# Substitutions in a minibinder against flagellar FliJ

The target was the bacterial flagellar protein FliJ.

Target sequence: MAKFMYKMQNILEIKYKLENQAKTNYANARAKLNEEQAKLRALLEKQMCYENKMRSLMSSRLDIIEIKVCKSAIEKTKSDIKHQILQTSVAERNLEQARIKLYEVMNDRKIHEKLKENAFEDFMKELNAQESKEIDELVSYTYGKAR

Starting binder sequence: SGGGRGERERRKRRLLRVLRKFYKLLQMFEAELIRLIKQLKEELAAQLAQAKSPAERARIIADIGGLIAIAEQELRDNQEAMRRVQELMAATAS

Backbone model:
């Protein structure tokens, strides 16, 4: 019986390792999304700064070269924002996929653990009703012959 | 039929019931091990697809491959136990 319990525990340990890997992957996907969101915020602030600068330059109309440079920076910033929105969307999708994977692996481990416990309890009830010593020795025999 | 014959038959039936329950438990473990091995092989393939260096690939193979080896040994042990239980049920029934 002890050897059978040990083998049952090995399966659970593998499932816990998979769960821990999924937790790590979820944490990494969260960190990646936070990084991409910070990049988007920085670009939105940059856009605001250039738009304010253009407003100031247009009110003075003193330097056409500075106006052209600022307009070019605004257009580049708009392009960078469009690209960054896509990158942020990819990170959001990857986080959702990692979340779904984590729930699946966690639920699989919980269901396995509960079903094994219930099935084992049912077997132990039958074993005890049968004056368990002879059967317990047979169970040990089935797992003990590994030499 | 005498009481001795009826009592021996009742004991034989009880023993077979326990062995059949144990066999069902072993079948459940076999199914879980087969599913776990498939899951581990899929995880290995997924992690290898994302690997960025030969060193990372080697680490993934060692880690997940080690778990696969453990699960495959547990499956073999479980299948051997199932075969032995079948032999015991046949011997008890005869």
């Amino acid at each position: 019986m002890a050897k059978f319990m040990y083998k049952m525990q090995n399966i659970l340990e593998i499932k816990y390792k998979l769960e821990n890997q999924a937790k790590t992957n979820y944490a990494n996907a969260r960190a990646k999304l936070n990084e991409e969101q910070a990049k988007l915020r920085a670009l939105l602030e940059k856009q605001m700064c250039y738009e304010n600068k253009m407003r100031s330059l247009m009110s003075s109309r003193l330097d056409i070269i500075e106006i052209k440079v600022c307009k070019s920076a605004i257009e580049k910033t708009k392009s960078d924002i469009k690209h960054q929105i896509l990158q942020t969307s990819v990170a959001e999708r990857n986080l959702e996929q990692a979340r779904i994977k984590l729930y699946e692996v966690m639920n699989d481990r919980k269901i396995h653990e509960k079903l094994k416990e219930n099935a084992f309890e049912d077997f132990m009830k039958e074993l005890n009703a049968q004056e368990s010593k002879e059967i317990d020795e047979l169970v040990s025999y089935t797992y003990g012959k590994a030499r | 039929s005498g009481g001795g014959r009826g009592e021996r038959e009742r004991r034989k039936r009880r023993l077979l019931r326990v062995l059949r329950k144990f066999y069902k438990l072993l079948q459940m473990f076999e199914a879980e091990l087969i599913r776990l091995i498939k899951q581990l092989k899929e995880e290995l393939a997924a992690q290898l697809a994302q690997a960025k260096s030969p060193a990372e690939r080697a680490r993934i193979i060692a880690d997940i491959g080690g778990l696969i080896a453990i699960a495959e040994q547990e499956l073999r042990d479980n299948q051997e136990a199932m075969r032995r239980v079948q032999e015991l049920m046949a011997a008890t029934a005869s």

All structures and outcomes described here were predicted computationally, and none has been tested by experiment.

## The central stretch of helix 1

The F29A change, in helix 1 of the binder, seemed to do nothing to predicted binding. Binder F29 had rested against target F4 and M8, and the alanine kept only the contact with F4. Nearby, binder F22, L26 and L36 picked up contacts with target M1, F4 and I11, respectively, which may have offset the loss of the ring. The starting design remained the parent sequence.

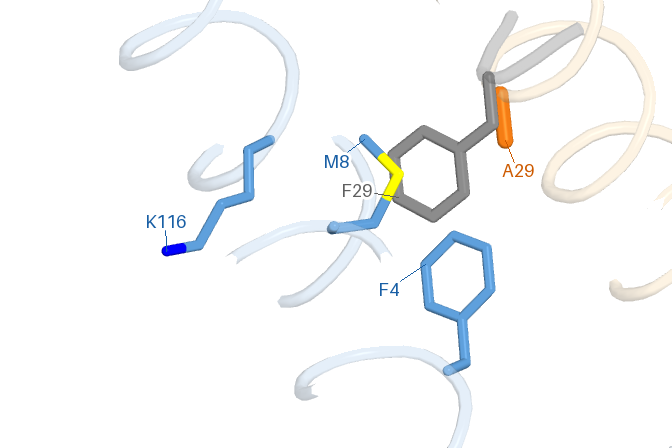
F29A beside target F4, M8 and K116, with the old side chain in gray, the new one in orange and the target residues in blue. These views use one predicted model apiece and draw its polar contacts as dashes; the text counts only contacts that most of the models share.

The double substitution V18L+E32L enhanced predicted affinity for the target. At binder position 18, leucine kept the contacts that valine had made with target E126, Q130 and I135, and also reached L127. Binder E32 had formed a salt bridge with target K15 but lay close to the like charge of target D108. The leucine that replaced it lay against target I111, H112 and L115, and binder F29 gained contacts with target I11 and H112.

Nonpolar packing and relief of charge repulsion plausibly outweighed the lost salt bridge, although neither substitution was tested alone and the gain could not be assigned to either. Both were carried forward in the parent sequence.

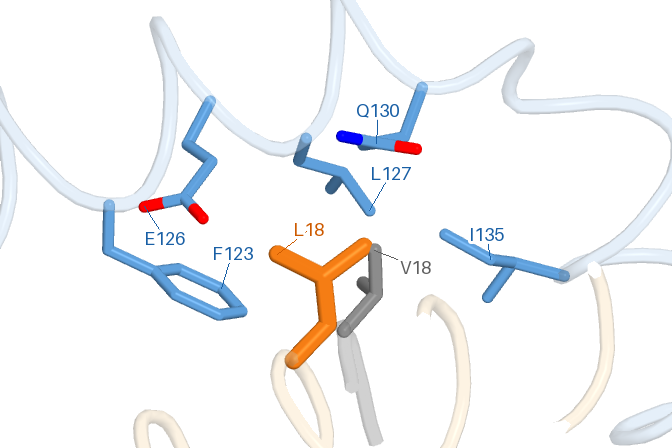
V18L with target F123, E126, L127, Q130 and I135.

The L33I variant was expected to bind the target about as well as the parent sequence. Leucine and isoleucine both met target I11, which suggested that this contact was insensitive to where the aliphatic side chain branched. The substitution was not retained.

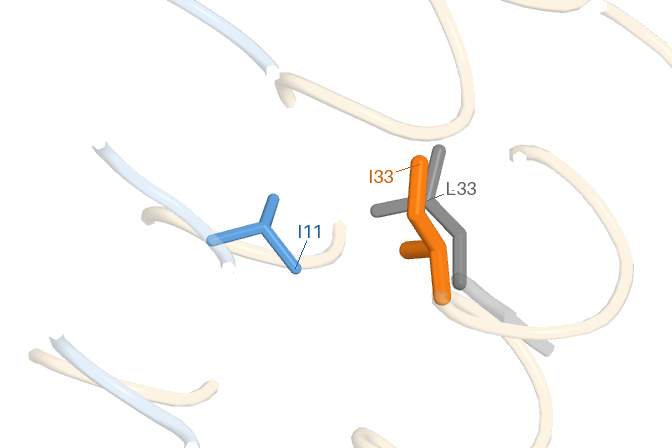
L33I with target I11.

## The flanks of the helix 2 contact surface

With R84P, the complex was predicted to form about as readily as with the parent sequence. Binder R84, near the C-terminal end of helix 2, had no consistent target contact in this background, and the proline only grazed target L138. Proline lacks the backbone NH used in helical hydrogen bonding, but any distortion this close to the end of the helix apparently mattered little, even though binder L88 lost its contact with target L138. Arginine was kept.

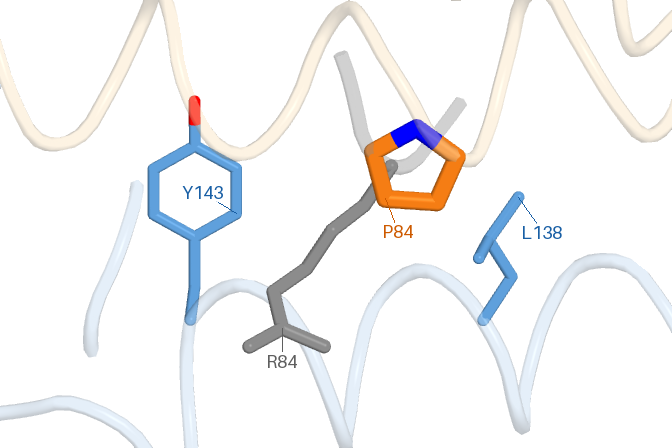
R84P with target L138 and Y143.

Predicted binding improved with L67D. Binder L67, earlier in helix 2, had lain against target I14. Aspartate preserved that contact and added a salt bridge to target K17, so the position appeared to lie at the border of a hydrophobic patch, where an acidic group could pair with the lysine.

Elsewhere, binder F22 and Q39 gained contacts with target F120 and L18, respectively, and binder E43 formed a hydrogen bond to target N25, while binder L36 lost touch with target I11. The new ion pair was the most direct explanation for the outcome, though these adjustments may have contributed. L67D joined V18L+E32L in the parent sequence.

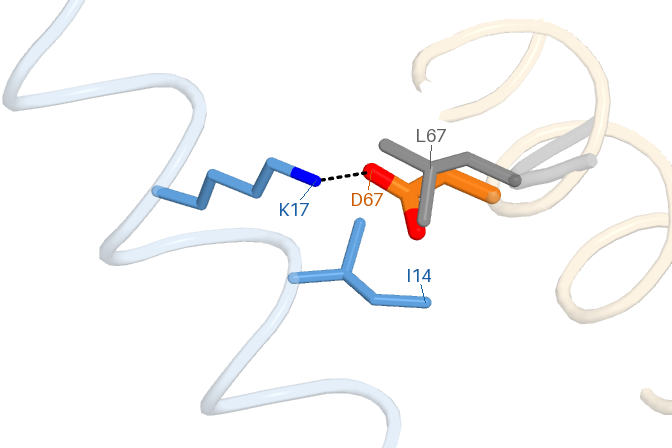
L67D with target I14 and K17.

The R84Q change appeared to have no effect on computed affinity. In the updated parent sequence, binder R84 leaned on target Y141, whereas glutamine found no steady partner. Together with the proline variant, this suggested that position 84 contributed little in these backgrounds. The parent sequence was unchanged.

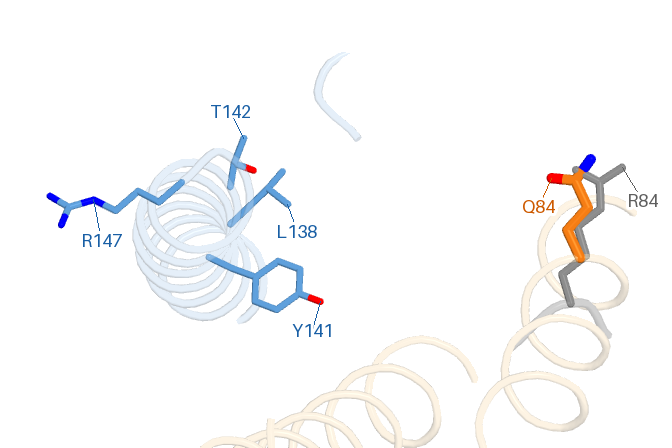
R84Q with target L138, Y141, T142 and R147.

## The helix 1 face and outlying helix 2 positions

The double substitution L18Y+D67M reduced predicted affinity for the target. Binder L18 had been in contact with target F123, E126 and Q130. Tyrosine instead lay against target E126 and I135 and formed a hydrogen bond to the E126 backbone, while the neighboring binder F22 lost its contacts with target F120 and F123 and gained one with F4. At binder position 67, methionine touched target I14 and K17 but could not form the salt bridge.

The decline may have come from the missing ion pair, from the bulky tyrosine disturbing the packing around target F123, or from both. Neither substitution was kept.

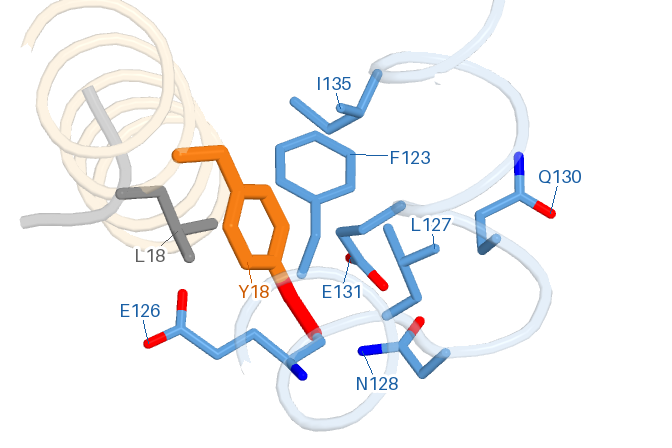
L18Y with nearby target residues, including F123, E126, Q130 and I135.

The L25Y+L88T variant was expected to bind about as tightly as the parent sequence. Binder L25 had sat against target A119, F120 and F123. Tyrosine kept A119, exchanged those phenylalanines for target F4, L115, N118 and D122, and made hydrogen bonds to D122 and the N118 backbone. Binder position 88 only brushed target L138, whether it held leucine or threonine. The new interactions at position 25 seemed to replace the old ones without a net gain, and the variant was not carried forward.

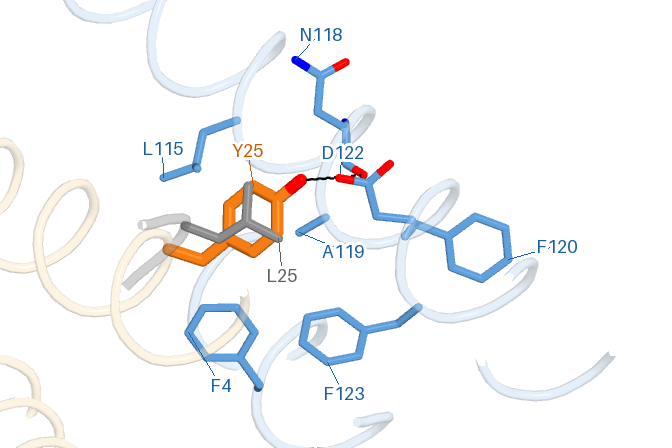
L25Y with target F4, L115, N118, A119, F120, D122 and F123.

Upon substitution with L25F, the modelled complex formed as readily as that of the parent sequence. Phenylalanine stayed in contact with target F120 and reached F4, M8 and L115, but gave up A119 and F123. Binder F22 also lost its contact with target F120. As with tyrosine, the site seemed to have room for a ring, which redistributed the hydrophobic packing without improving it. Leucine was retained.

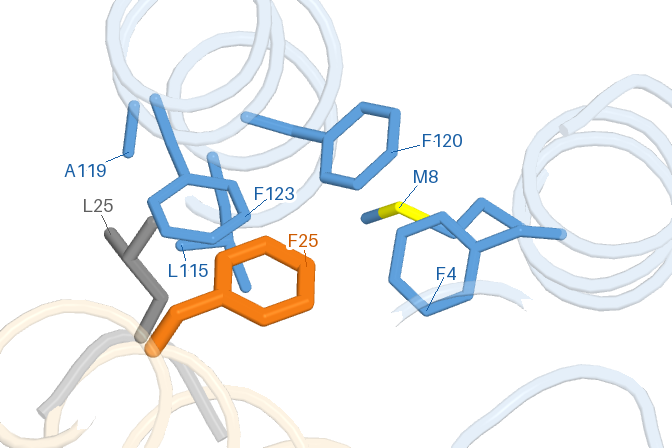
L25F with target F4, M8, L115, A119, F120 and F123.

Predicted binding worsened with F29I+L33K. In the parent sequence, binder F29 was nestled among target M8, I11, H112 and L115, whereas isoleucine made only glancing contact with target L115 and Y143. Lysine at binder position 33 scarcely reached target I11, on which the leucine had rested.

Packing was thus thinned on adjacent helical turns, and a charge was placed beside a nonpolar patch. The earlier tolerance of F29A might point to the lysine, but that result came from the starting design, where the ring was less extensively engaged, so the cause remained unresolved. Binder F29 and L33 were kept.

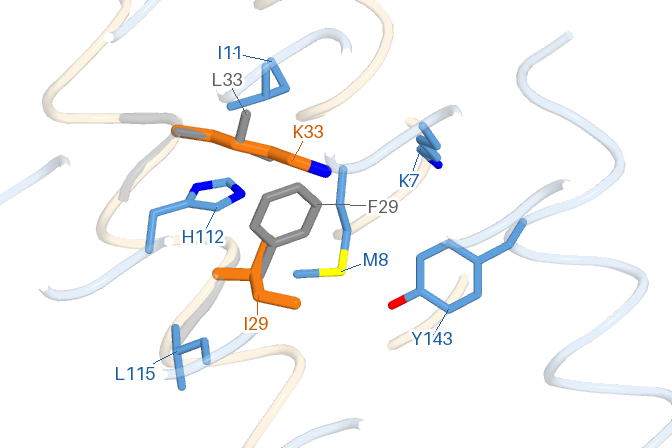
F29I+L33K with target K7, M8, I11, H112, L115 and Y143.

The R14Y+K21R change seemed to make no difference to predicted binding. Binder R14 had donated a hydrogen bond to target Q130, while tyrosine lay along target E126 and Q130 and hydrogen-bonded to both the side chain and backbone of E126. Arginine at binder position 21 preserved the salt bridge to target E126 but not the lysine's contact with target F123. These exchanges appeared to be roughly even, and neither substitution was adopted.

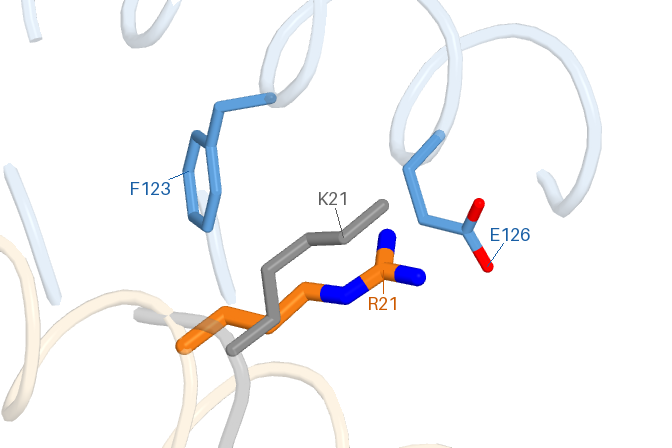
K21R with target F123 and E126.

The double substitution F22M+E80D was neutral with respect to computed affinity. Binder F22 had contacted target F120, F123, V139 and Y143. Methionine kept F123 and otherwise settled against target L138 and T142, so a flexible nonpolar side chain seemed able to stand in for the ring. Neither acidic residue at binder position 80 engaged the target consistently. The parent sequence stayed as it was.

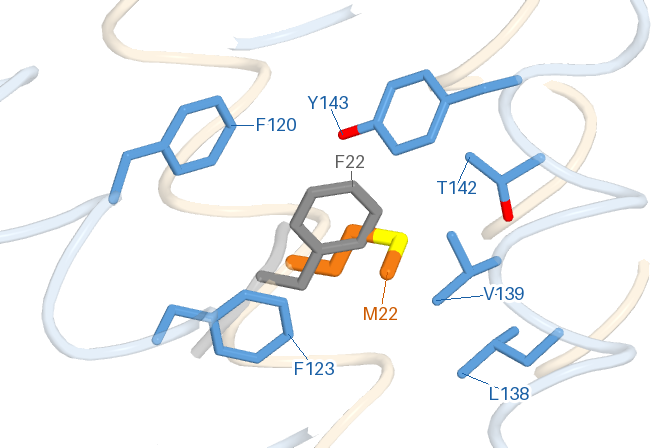
F22M with target F120, F123, L138, V139, T142 and Y143.

The K21I+V85P variant was predicted to bind the target about as well as the parent sequence. Isoleucine at binder position 21 still touched target E126, but the salt bridge and the contact with target F123 were gone. Binder V85 had only skimmed target L138, and proline made no lasting contact. The result suggested that the ion pair with target E126 was dispensable, and again that the end of helix 2 tolerated proline. The variant was not carried forward.

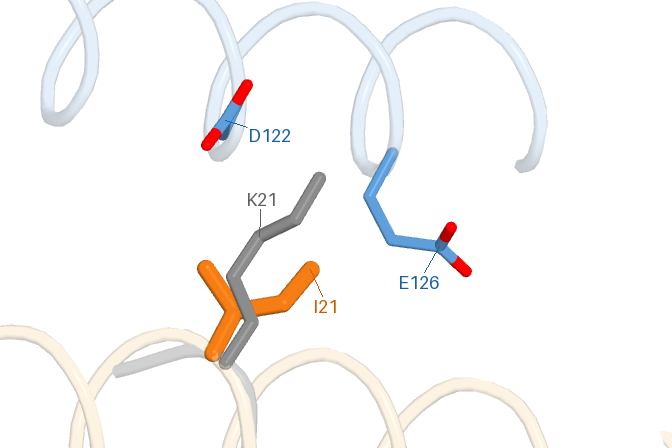
K21I with target D122 and E126, shown with the old binder superimposed on the new pose.

## Helix 2 against the C-terminal region of the target

With A81L, the complex was predicted to form more readily than with the parent sequence. Binder A81 had touched target T142 and Y143. The longer leucine kept T142 and, in place of Y143, reached target F4, L138 and V139, bridging nonpolar residues from both ends of the target chain.

Binder L15, F22 and D77 also gained contacts with target E134, I135 and Y143, respectively, although D77 lost its salt bridge to target K7. The leucine probably filled a hydrophobic space that a methyl group had left open. A81L was added to the parent sequence.

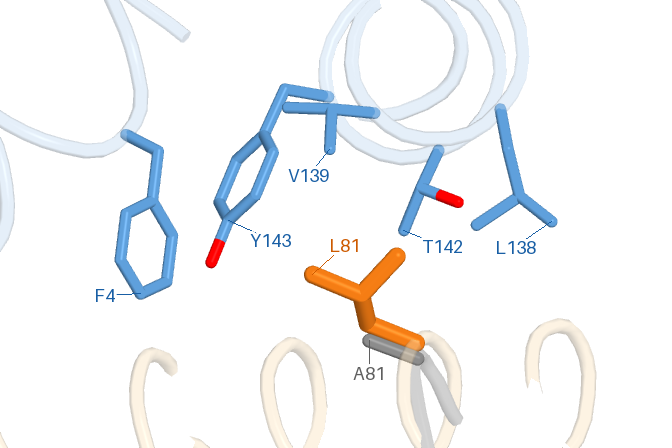
A81L with target F4, L138, V139, T142 and Y143.

Predicted binding held with L88K. Binder L88 had rested on target L138, and lysine maintained that contact while extending to target E134, though without forming a salt bridge. Its methylene groups could plausibly replace the leucine at this peripheral site while the charged tip remained solvated. The substitution was not retained.

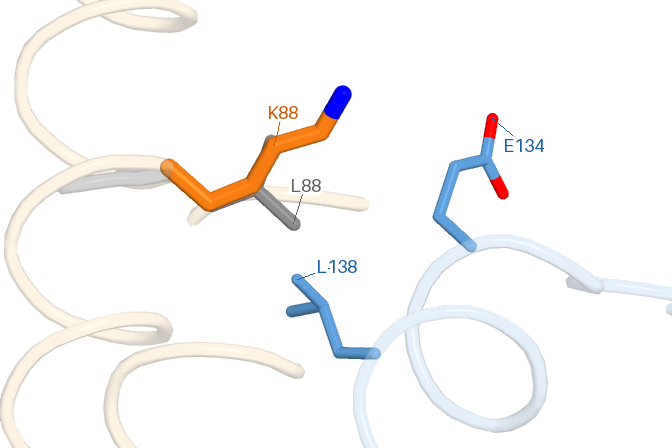
L88K with target E134 and L138.

## The interface as a whole

The best design in the series carried V18L+E32L+L67D+A81L. It was predicted to bind far better than the starting design, and its interface was modelled with confidence.

Final binder sequence: SGGGRGERERRKRRLLRLLRKFYKLLQMFEALLIRLIKQLKEELAAQLAQAKSPAERARIIADIGGDIAIAEQELRDNQELMRRVQELMAATAS

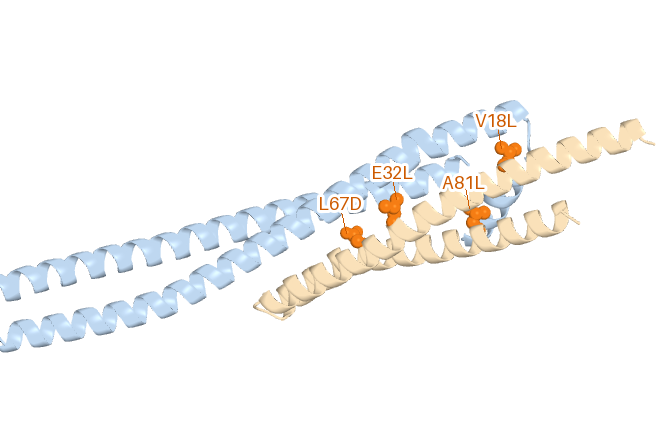
The final complex, with the target in pale blue, the binder in pale orange and the side chains that differ from the starting design as orange spheres.

Against FliJ, the predictions favored a long nonpolar face on helix 1. Binder L18, F22 and L25 gathered around target F123, binder F29, L32 and L33 covered the patch formed by target I11, I111, H112 and L115, and binder L36 and L40 continued the face to target I14. Leucines at binder positions 18 and 32 were favored as a pair over valine and glutamate. Side-chain shape mattered less at position 22, which accepted methionine, and at position 25, which accepted aromatic rings.

On helix 2, the predictions favored aspartate at position 67, opposite target K17, and a hydrophobic side chain the size of leucine at position 81, within reach of target F4, L138 and V139. Binder positions 14, 21, 80, 84, 85 and 88 tolerated the substitutions tried but offered no predicted gain. The combinations to avoid were tyrosine at position 18 with loss of the acid at 67, and a smaller side chain at position 29 with lysine at 33.